# Mutating a minibinder against a Death-on-curing family protein

The target is a Death-on-curing family protein from Fructobacillus.

Target sequence: MPKEVVVTNVFIYTHDNRKQLEEFKRLLLQSSIFSGAENAKLTTVKQRGYRLLTVADKDTSFKFALITFQVNSLTVDRMKSLNKQAEKMFETDSIYGLKDLEGLEQLLALCNQETFGREYHPTIVDKAAYLWYSLATKQLFHNGNKRTALLAGLVFLDQNFIKFKIKDAKKLYEISVKIAEGKMSQIELKKYIMQNSSLNFEMMTKFNELYHIYDIEK

Starting binder sequence: MSVDKLKDILQDKIDKIVDDSSLSKEEKIKKLKELGKEFVEILEARGESREVIYSVRNIVVLYI

The predicted pose of the binder on its target:
């Protein structure tokens, strides 16, 4: 009999979005808490107010209560702050900061845009790749566009409970350079993000401890 | 005021608490919990969905 472990987790589910559930399952299996995860079987059962996800192999069975929350998006004001963080400039009378407000507004609006009930960027990693790619290829800020792009991608993942494993700032900046030079597509960037991401179980545990997620199972 | 604007205000207040060198870690956590409760109550009073309320809780948890 597999050992049963019940874990309450946070799940992004902005709509009835099968693609986000599939991405969640893949990121879950990439997480360090699953030994032998490549052979695990995943099933979901819809409950009242949540989904029950079971992840099982022959030795272990994990159960998660999947709840949904609204995507935590980046705003114009937050992007200005990230650009300031990305560029430690001498403050002079030189023009720094946001160059193209309308372009930034449009870029951020498209992140969550949908047509016929289908989002253009349906998953969190889709959205992160879109943000990083688009900011790196456009000149919406006077300076620091490539560094702002990678920060936006990383902050977006982090605030939506996806842990990105690459911490080498120079390596990540070089990704932005490849994007800006036309040497890396958005699809390739998404694959890179997926390959280097997992669910943030530490934060999910803290969420459960703070807010008593268990009440959902009633 | 939009939920996104409220989240920006929340983030600004979180940053001030996190960056306050006069506060111990325990004091920061206490203030962050109080701040989270305040914003959740605001959202509940507005009738915001469970998904919105949880997204605000997620923001606070990142710093606790």
């Amino acid at each position: 009999m597999p050992k049963e472990v019940v874990v309450t987790n946070v799940f992004i589910y902005t709509h009835d979005n099968r693609k986000q559930l599939e991405e969640f399952k893949r990121l879950l299996l990439q997480s360090s808490i699953f030994s032998g995860a490549e052979n695990a079987k995943l099933t979901t059962v819809k409950q009242r107010g949540y989904r029950l996800l079971t992840v099982a192999d022959k030795d272990t069975s994990f159960k998660f209560a999947l709840i949904t929350f609204q995507v935590n998006s980046l705003t114009v004001d937050r992007m200005k702050s990230l650009n300031k963080q990305a560029e430690k400039m001498f403050e002079t009378d030189s023009i720094y900061g946001l160059k193209d407000l309308e372009g930034l507004e449009q870029l951020l609006a498209l992140c969550n845009q949908e047509t016929f009930g289908r989002e253009y960027h349906p998953t969190i990693v889709d959205k992160a790749a879109y943000l990083w790619y688009s900011l790196a290829t456009k000149q919406l800020f006077h300076n620091g566009n490539k560094r702002t792009a990678l920060l936006a991608g990383l902050v977006f993942l982090d605030q939506n409970f996806i842990k990105f494993k690459i911490k080498d700032a120079k390596k990540l900046y070089e990704i932005s350079v490849k994007i800006a030079e036309g040497k890396m597509s958005q699809i390739e960037l998404k694959k890179y993000i997926m390959q280097n991401s997992s669910l943030n179980f530490e934060m999910m545990t803290k969420f459960n401890e703070l807010y008593h997620i268990y009440d959902i199972e009633k | 005021m939009s939920v996104d604007k409220l989240k920006d205000i929340l983030q600004d207040k979180i940053d001030k608490i996190v960056d306050d060198s006069s506060l111990s870690k325990e004091e920061k956590i206490k203030k962050l919990k109080e701040l989270g409760k305040e914003f959740v109550e605001i959202l509940e009073a507005r009738g915001e969905s469970r998904e919105v309320i949880y997204s605000v809780r997620n923001i606070v948890v990142l710093y606790i």

Every structure here, and every gain, loss or lack of change in binding, is a computational estimate rather than a measurement.

## 1. L62D

Modeling suggests that, upon L62D, the binder loses much of its affinity for the target. L62 sits near the end of the binder's third helix, against target residues D158, Q159, F161 and M203. The variant has no reliable pose, so its contacts cannot be read. Aspartate probably suffers twice here: it offers little nonpolar surface to F161 and M203, and it brings a negative charge toward D158. The starting sequence remains the working design.

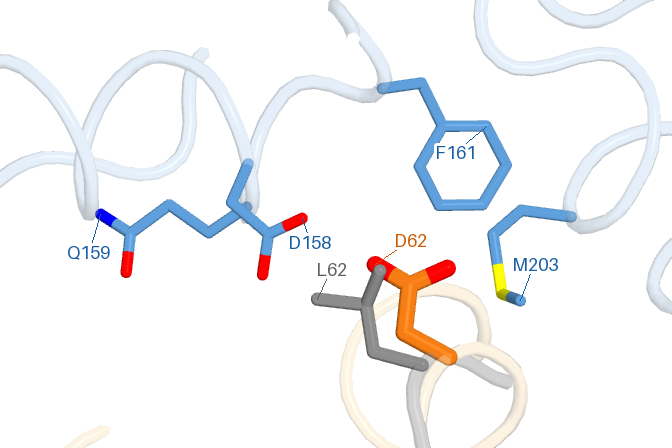
L62D, laid onto the earlier design's pose near target D158, Q159, F161 and M203, with the old side chain in gray, the new one in orange and target residues in blue. Dashes in these pictures mark polar contacts in a single prediction; the text counts only contacts that most of the models share.

## 2. L62F

When L62F is modeled, the complex with the target is strongly destabilized. Phenylalanine is hydrophobic like leucine, yet this variant also fails to settle into a dependable pose. A rigid ring may not fit where leucine nestles among the target's D158, Q159, F161 and M203. Together, the two mutations suggest that this position is selective for shape as well as chemistry, and L62 stays.

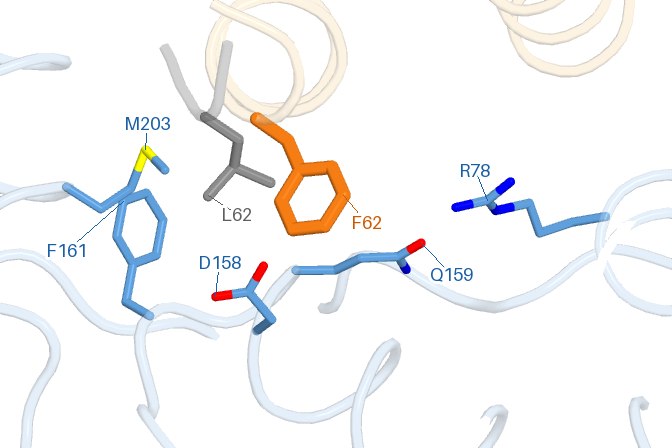
L62F, with target R78, D158, Q159, F161 and M203.

## 3. V61F

Bottom line on V61F: much poorer predicted binding. The binder's V61, also in helix 3, is surrounded by target F161, M203, K206, F207 and Y211. Those mostly nonpolar neighbors might seem to invite another ring, but no trustworthy pose emerges. The likely explanation is crowding: a space that suits compact valine cannot take a much larger side chain. V61 is kept.

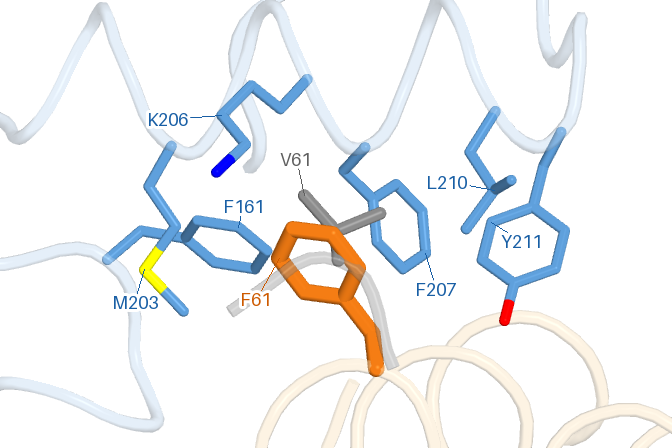
V61F, with target F161, M203, K206, F207, L210 and Y211.

## 4. N58R

Modeling suggests that N58R costs the binder a large part of its affinity. N58, one helical turn before V61, lies against the target's F69, F161 and F207. Arginine keeps these neighbors and adds a hydrogen bond to the backbone of target Q70. Despite that bond, the cost of removing water from a long, charged side chain in such a nonpolar setting may dominate. The working design is unchanged.

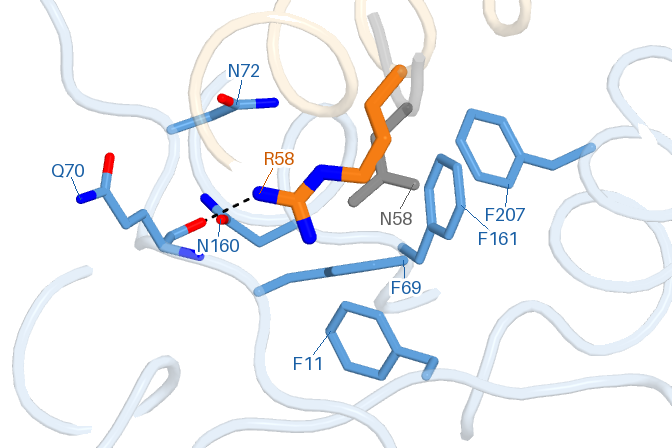
N58R, with target residues including F69, Q70, F161 and F207.

## 5. E51R

When E51R is modeled, the complex is destabilized. Early in helix 3, the binder's E51 hydrogen-bonds to target T68, rests against T68 and F69, and forms a backbone-to-backbone hydrogen bond with Q70. Arginine preserves the packing and the backbone pairing, but trades the T68 bond for one to the backbone of target Y13. This suggests that glutamate's bond is the more useful one, although the charge reversal could also contribute. E51 stays.

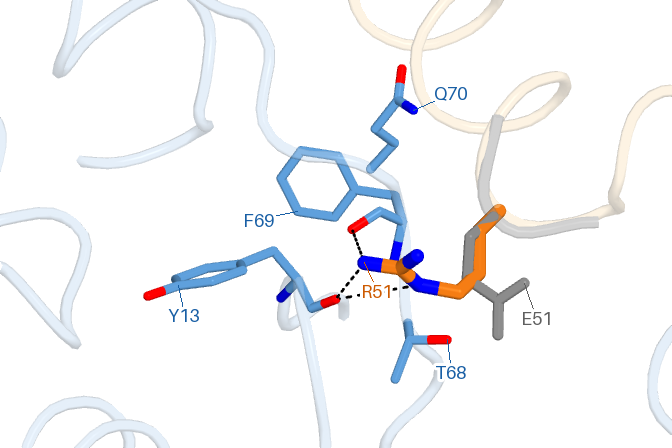
E51R, with target Y13, T68, F69 and Q70.

## 6. I59L

Bottom line on I59L: improved predicted binding. In helix 3, the binder's I59 touches only target N72, whereas leucine touches both N72 and Q159. Elsewhere, binder L62 loses its contact with target F161. Leucine branches one carbon farther from the backbone than isoleucine, which may help it reach Q159, and it is generally more comfortable in a helix. I59L enters the working design.

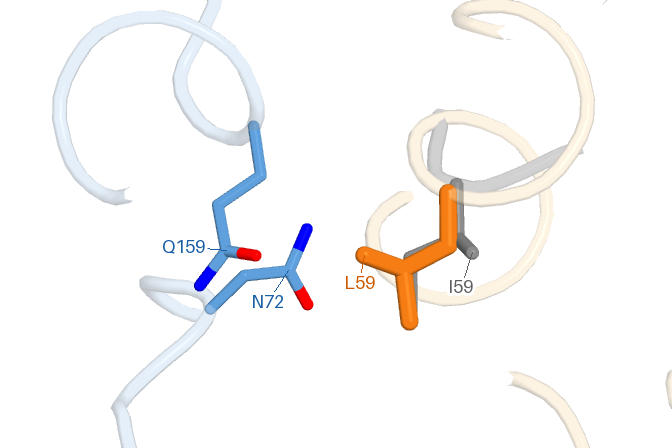
I59L, with target N72 and Q159.

## 7. N58Y

Modeling suggests that, upon N58Y, the binder gains affinity for the target. In the working design, which now carries L59, N58 packs only against target F161. Tyrosine keeps that contact and extends to F11, Q159 and M203. An uncharged side chain with more nonpolar surface plausibly suits this patch of phenylalanine and methionine better than asparagine's polar amide does. N58Y is carried forward alongside I59L.

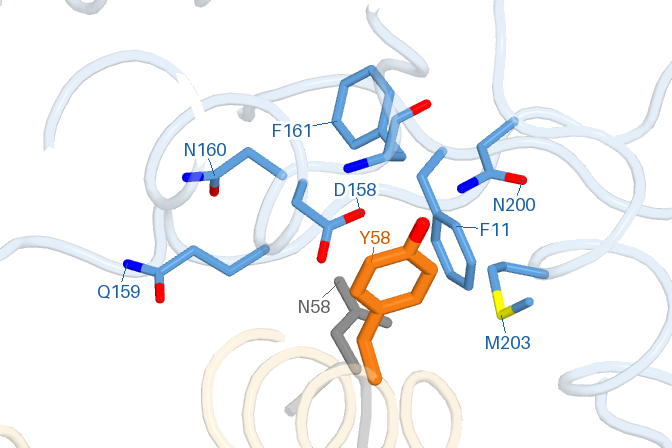
N58Y, with target residues including F11, Q159, F161 and M203.

## 8. L59P

When L59P is modeled, the complex is severely destabilized. The binder's L59 lies against target N72 and Q159, while the proline variant cannot be placed on the target with confidence. Proline lacks the backbone NH that a helix needs for its internal hydrogen bonds. It probably distorts helix 3, disturbing neighbors such as Y58, V61 and L62 as well as removing leucine's own contacts. L59 is retained.

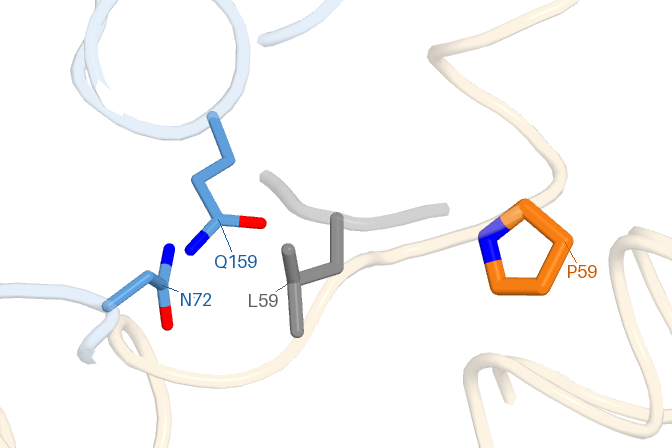
L59P, laid onto the earlier design's pose, with target N72 and Q159.

## 9. S55A

Bottom line on S55A: predicted binding essentially unaffected. The binder's S55, midway along helix 3, fits against target F69 and Q70, and its backbone hydrogen-bonds to N72. Alanine keeps all of these interactions. Because the bond comes from the main chain, the serine hydroxyl appears dispensable, and either small residue serves. With no clear gain, the working design keeps S55.

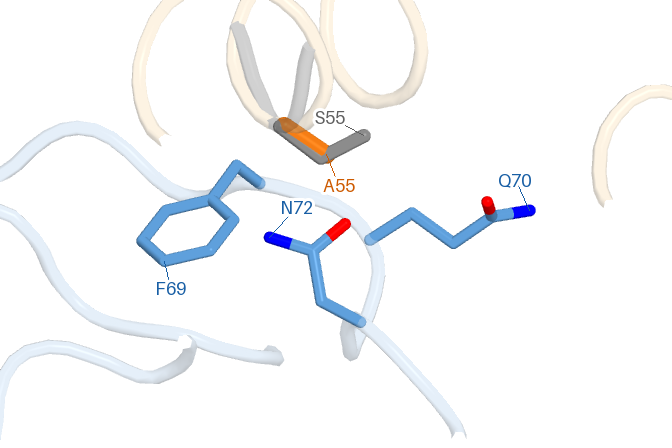
S55A, with target F69, Q70 and N72.

## 10. R50L

Modeling suggests that the binder retains its affinity upon R50L. R50, near the start of helix 3, hydrogen-bonds to target Y214, whereas leucine makes no lasting contact with the target. The lost bond evidently contributes little, perhaps because water can satisfy both partners about as well as they satisfy each other. The mutation is not adopted.

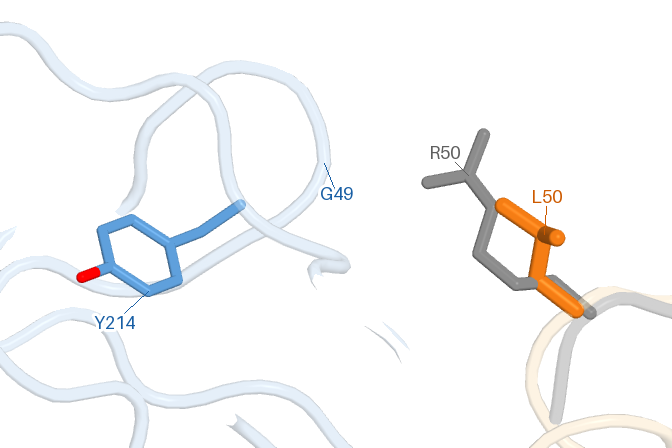
R50L, with target G49 and Y214.

## 11. Y58T

When Y58T is modeled, the stability of the complex is about the same. Threonine gives up tyrosine's contacts with target F11 and Q159 but still packs against F161 and M203. A large aromatic ring therefore does not seem to be required at binder position 58. Tyrosine and threonine are both uncharged and both reach M203, which asparagine does not, so that contact may matter more than size. Y58 remains in the working design.

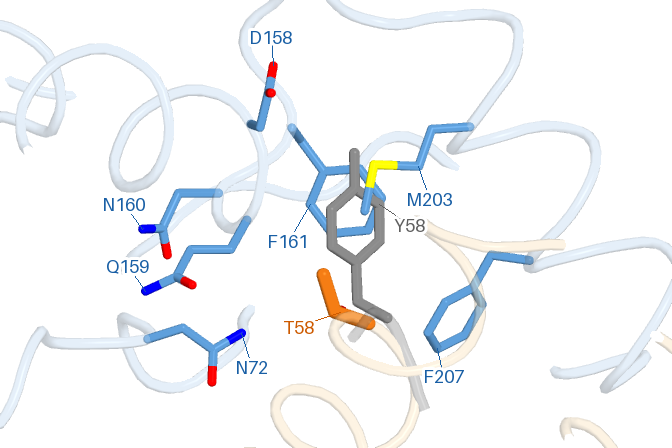
Y58T, with target residues including Q159, F161 and M203.

## 12. Y58R

Bottom line on Y58R: poorer predicted binding. Arginine loses tyrosine's packing against target F11, Q159 and M203, and lies instead along F69, N160 and F161. It hydrogen-bonds to N160 and to the backbones of Q70 and Q159, while binder V61 and L62 both pick up contact with F161.

These additions do not compensate. As with N58R, the likely trouble is a partly buried charge, together with the absence of packing on M203. New hydrogen bonds alone are a poor guide to outcome at this position, and Y58 stays.

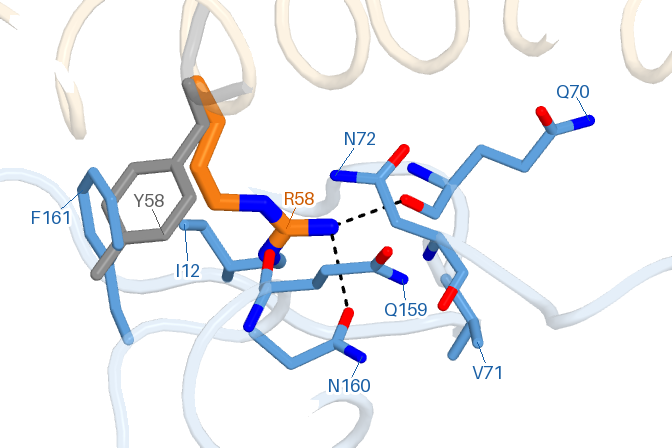
Y58R, with target residues including Q70, Q159, N160 and F161.

## 13. K33H

Modeling suggests that, upon K33H, the binder's affinity is largely unchanged. K33 belongs to the binder's second helix and only grazes target L210 in the working design. Histidine settles more fully against L210, but this isolated contact seems too peripheral to make a difference. K33 is kept.

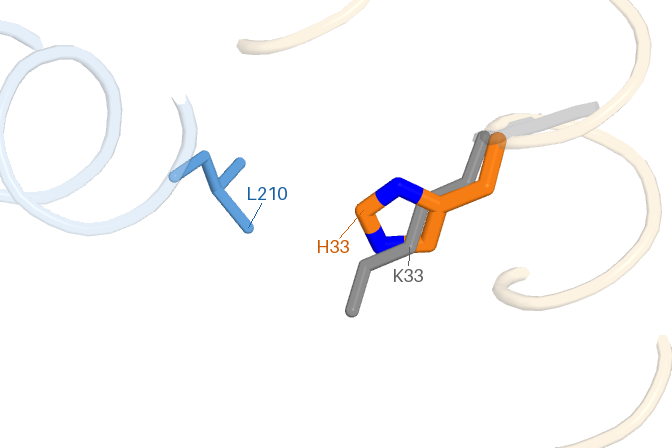
K33H, with target L210.

## 14. I64P

When I64P is modeled, the complex is greatly destabilized. I64 is the binder's last residue, just beyond helix 3, and only brushes target K206 and L210. Proline keeps the faint contact with K206 and loses the one with L210, while binder D4 stops packing against target T75. These small changes do not explain so large an effect. Proline might disturb the end of the helix near V61 and L62, but that is speculation. I64 stays.

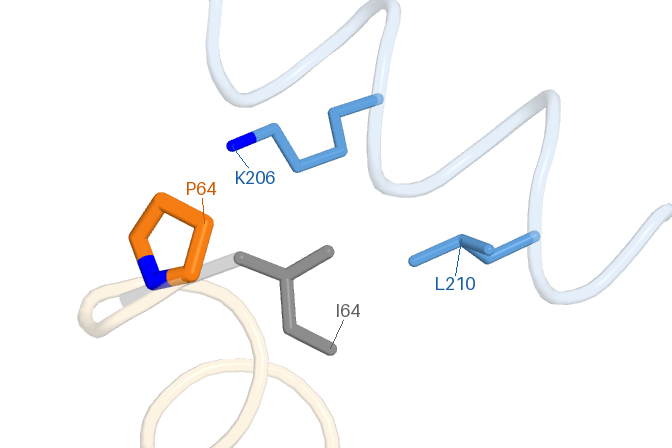
I64P, with target K206 and L210.

## 15. Q11L

Bottom line on Q11L: no appreciable change in predicted binding. Q11, in the binder's first helix, leans against target R78, and leucine does the same. Neither forms a hydrogen bond with R78, so simple packing against its long side chain may be all that either offers. The working design keeps Q11.

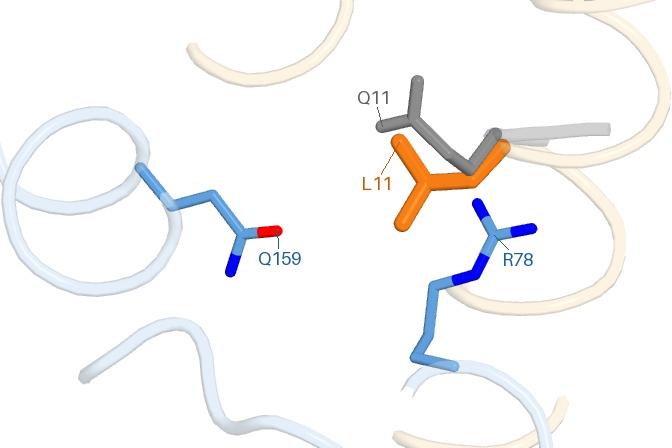
Q11L, with target R78 and Q159.

## The final design

The best design overall is N58Y/I59L, which is predicted to bind far better than the starting binder and has a confidently modeled interface.

Final binder sequence: MSVDKLKDILQDKIDKIVDDSSLSKEEKIKKLKELGKEFVEILEARGESREVIYSVRYLVVLYI

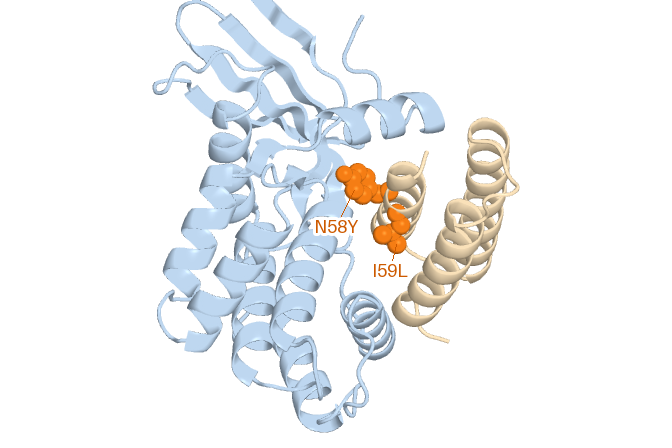
The whole final complex, with the target in pale blue, the binder in pale orange and the N58Y/I59L side chains as orange spheres.

## What this target wants from a binder

The predictions favor an intact third helix with well-fitted, uncharged side chains at binder positions 58, 59, 61 and 62. Position 58 does well with tyrosine or threonine against target F161 and M203. At 59, leucine is preferred to isoleucine and spans target N72 and Q159. The models favor keeping compact V61 against target M203, K206 and F207, and L62 against D158, Q159 and M203.

Earlier in the helix, glutamate at 51, bonded to target T68, is favored over arginine, and position 55 accepts serine or alanine. Binder positions 11, 33 and 50 each tolerate the one substitution tried. Other modeled contacts are untested. Binder Y54 and R57 both rest on target F207, and in helix 1, K5 forms a salt bridge with target D77, K7 hydrogen-bonds to Q70 and N72, and D8 to T75.

The predictions argue against arginine at 51 or 58, aspartate at 62, phenylalanine at 61 or 62, and proline at 59 or 64. On this target, they favor a close fit to the nonpolar patch over added bulk or extra hydrogen bonds.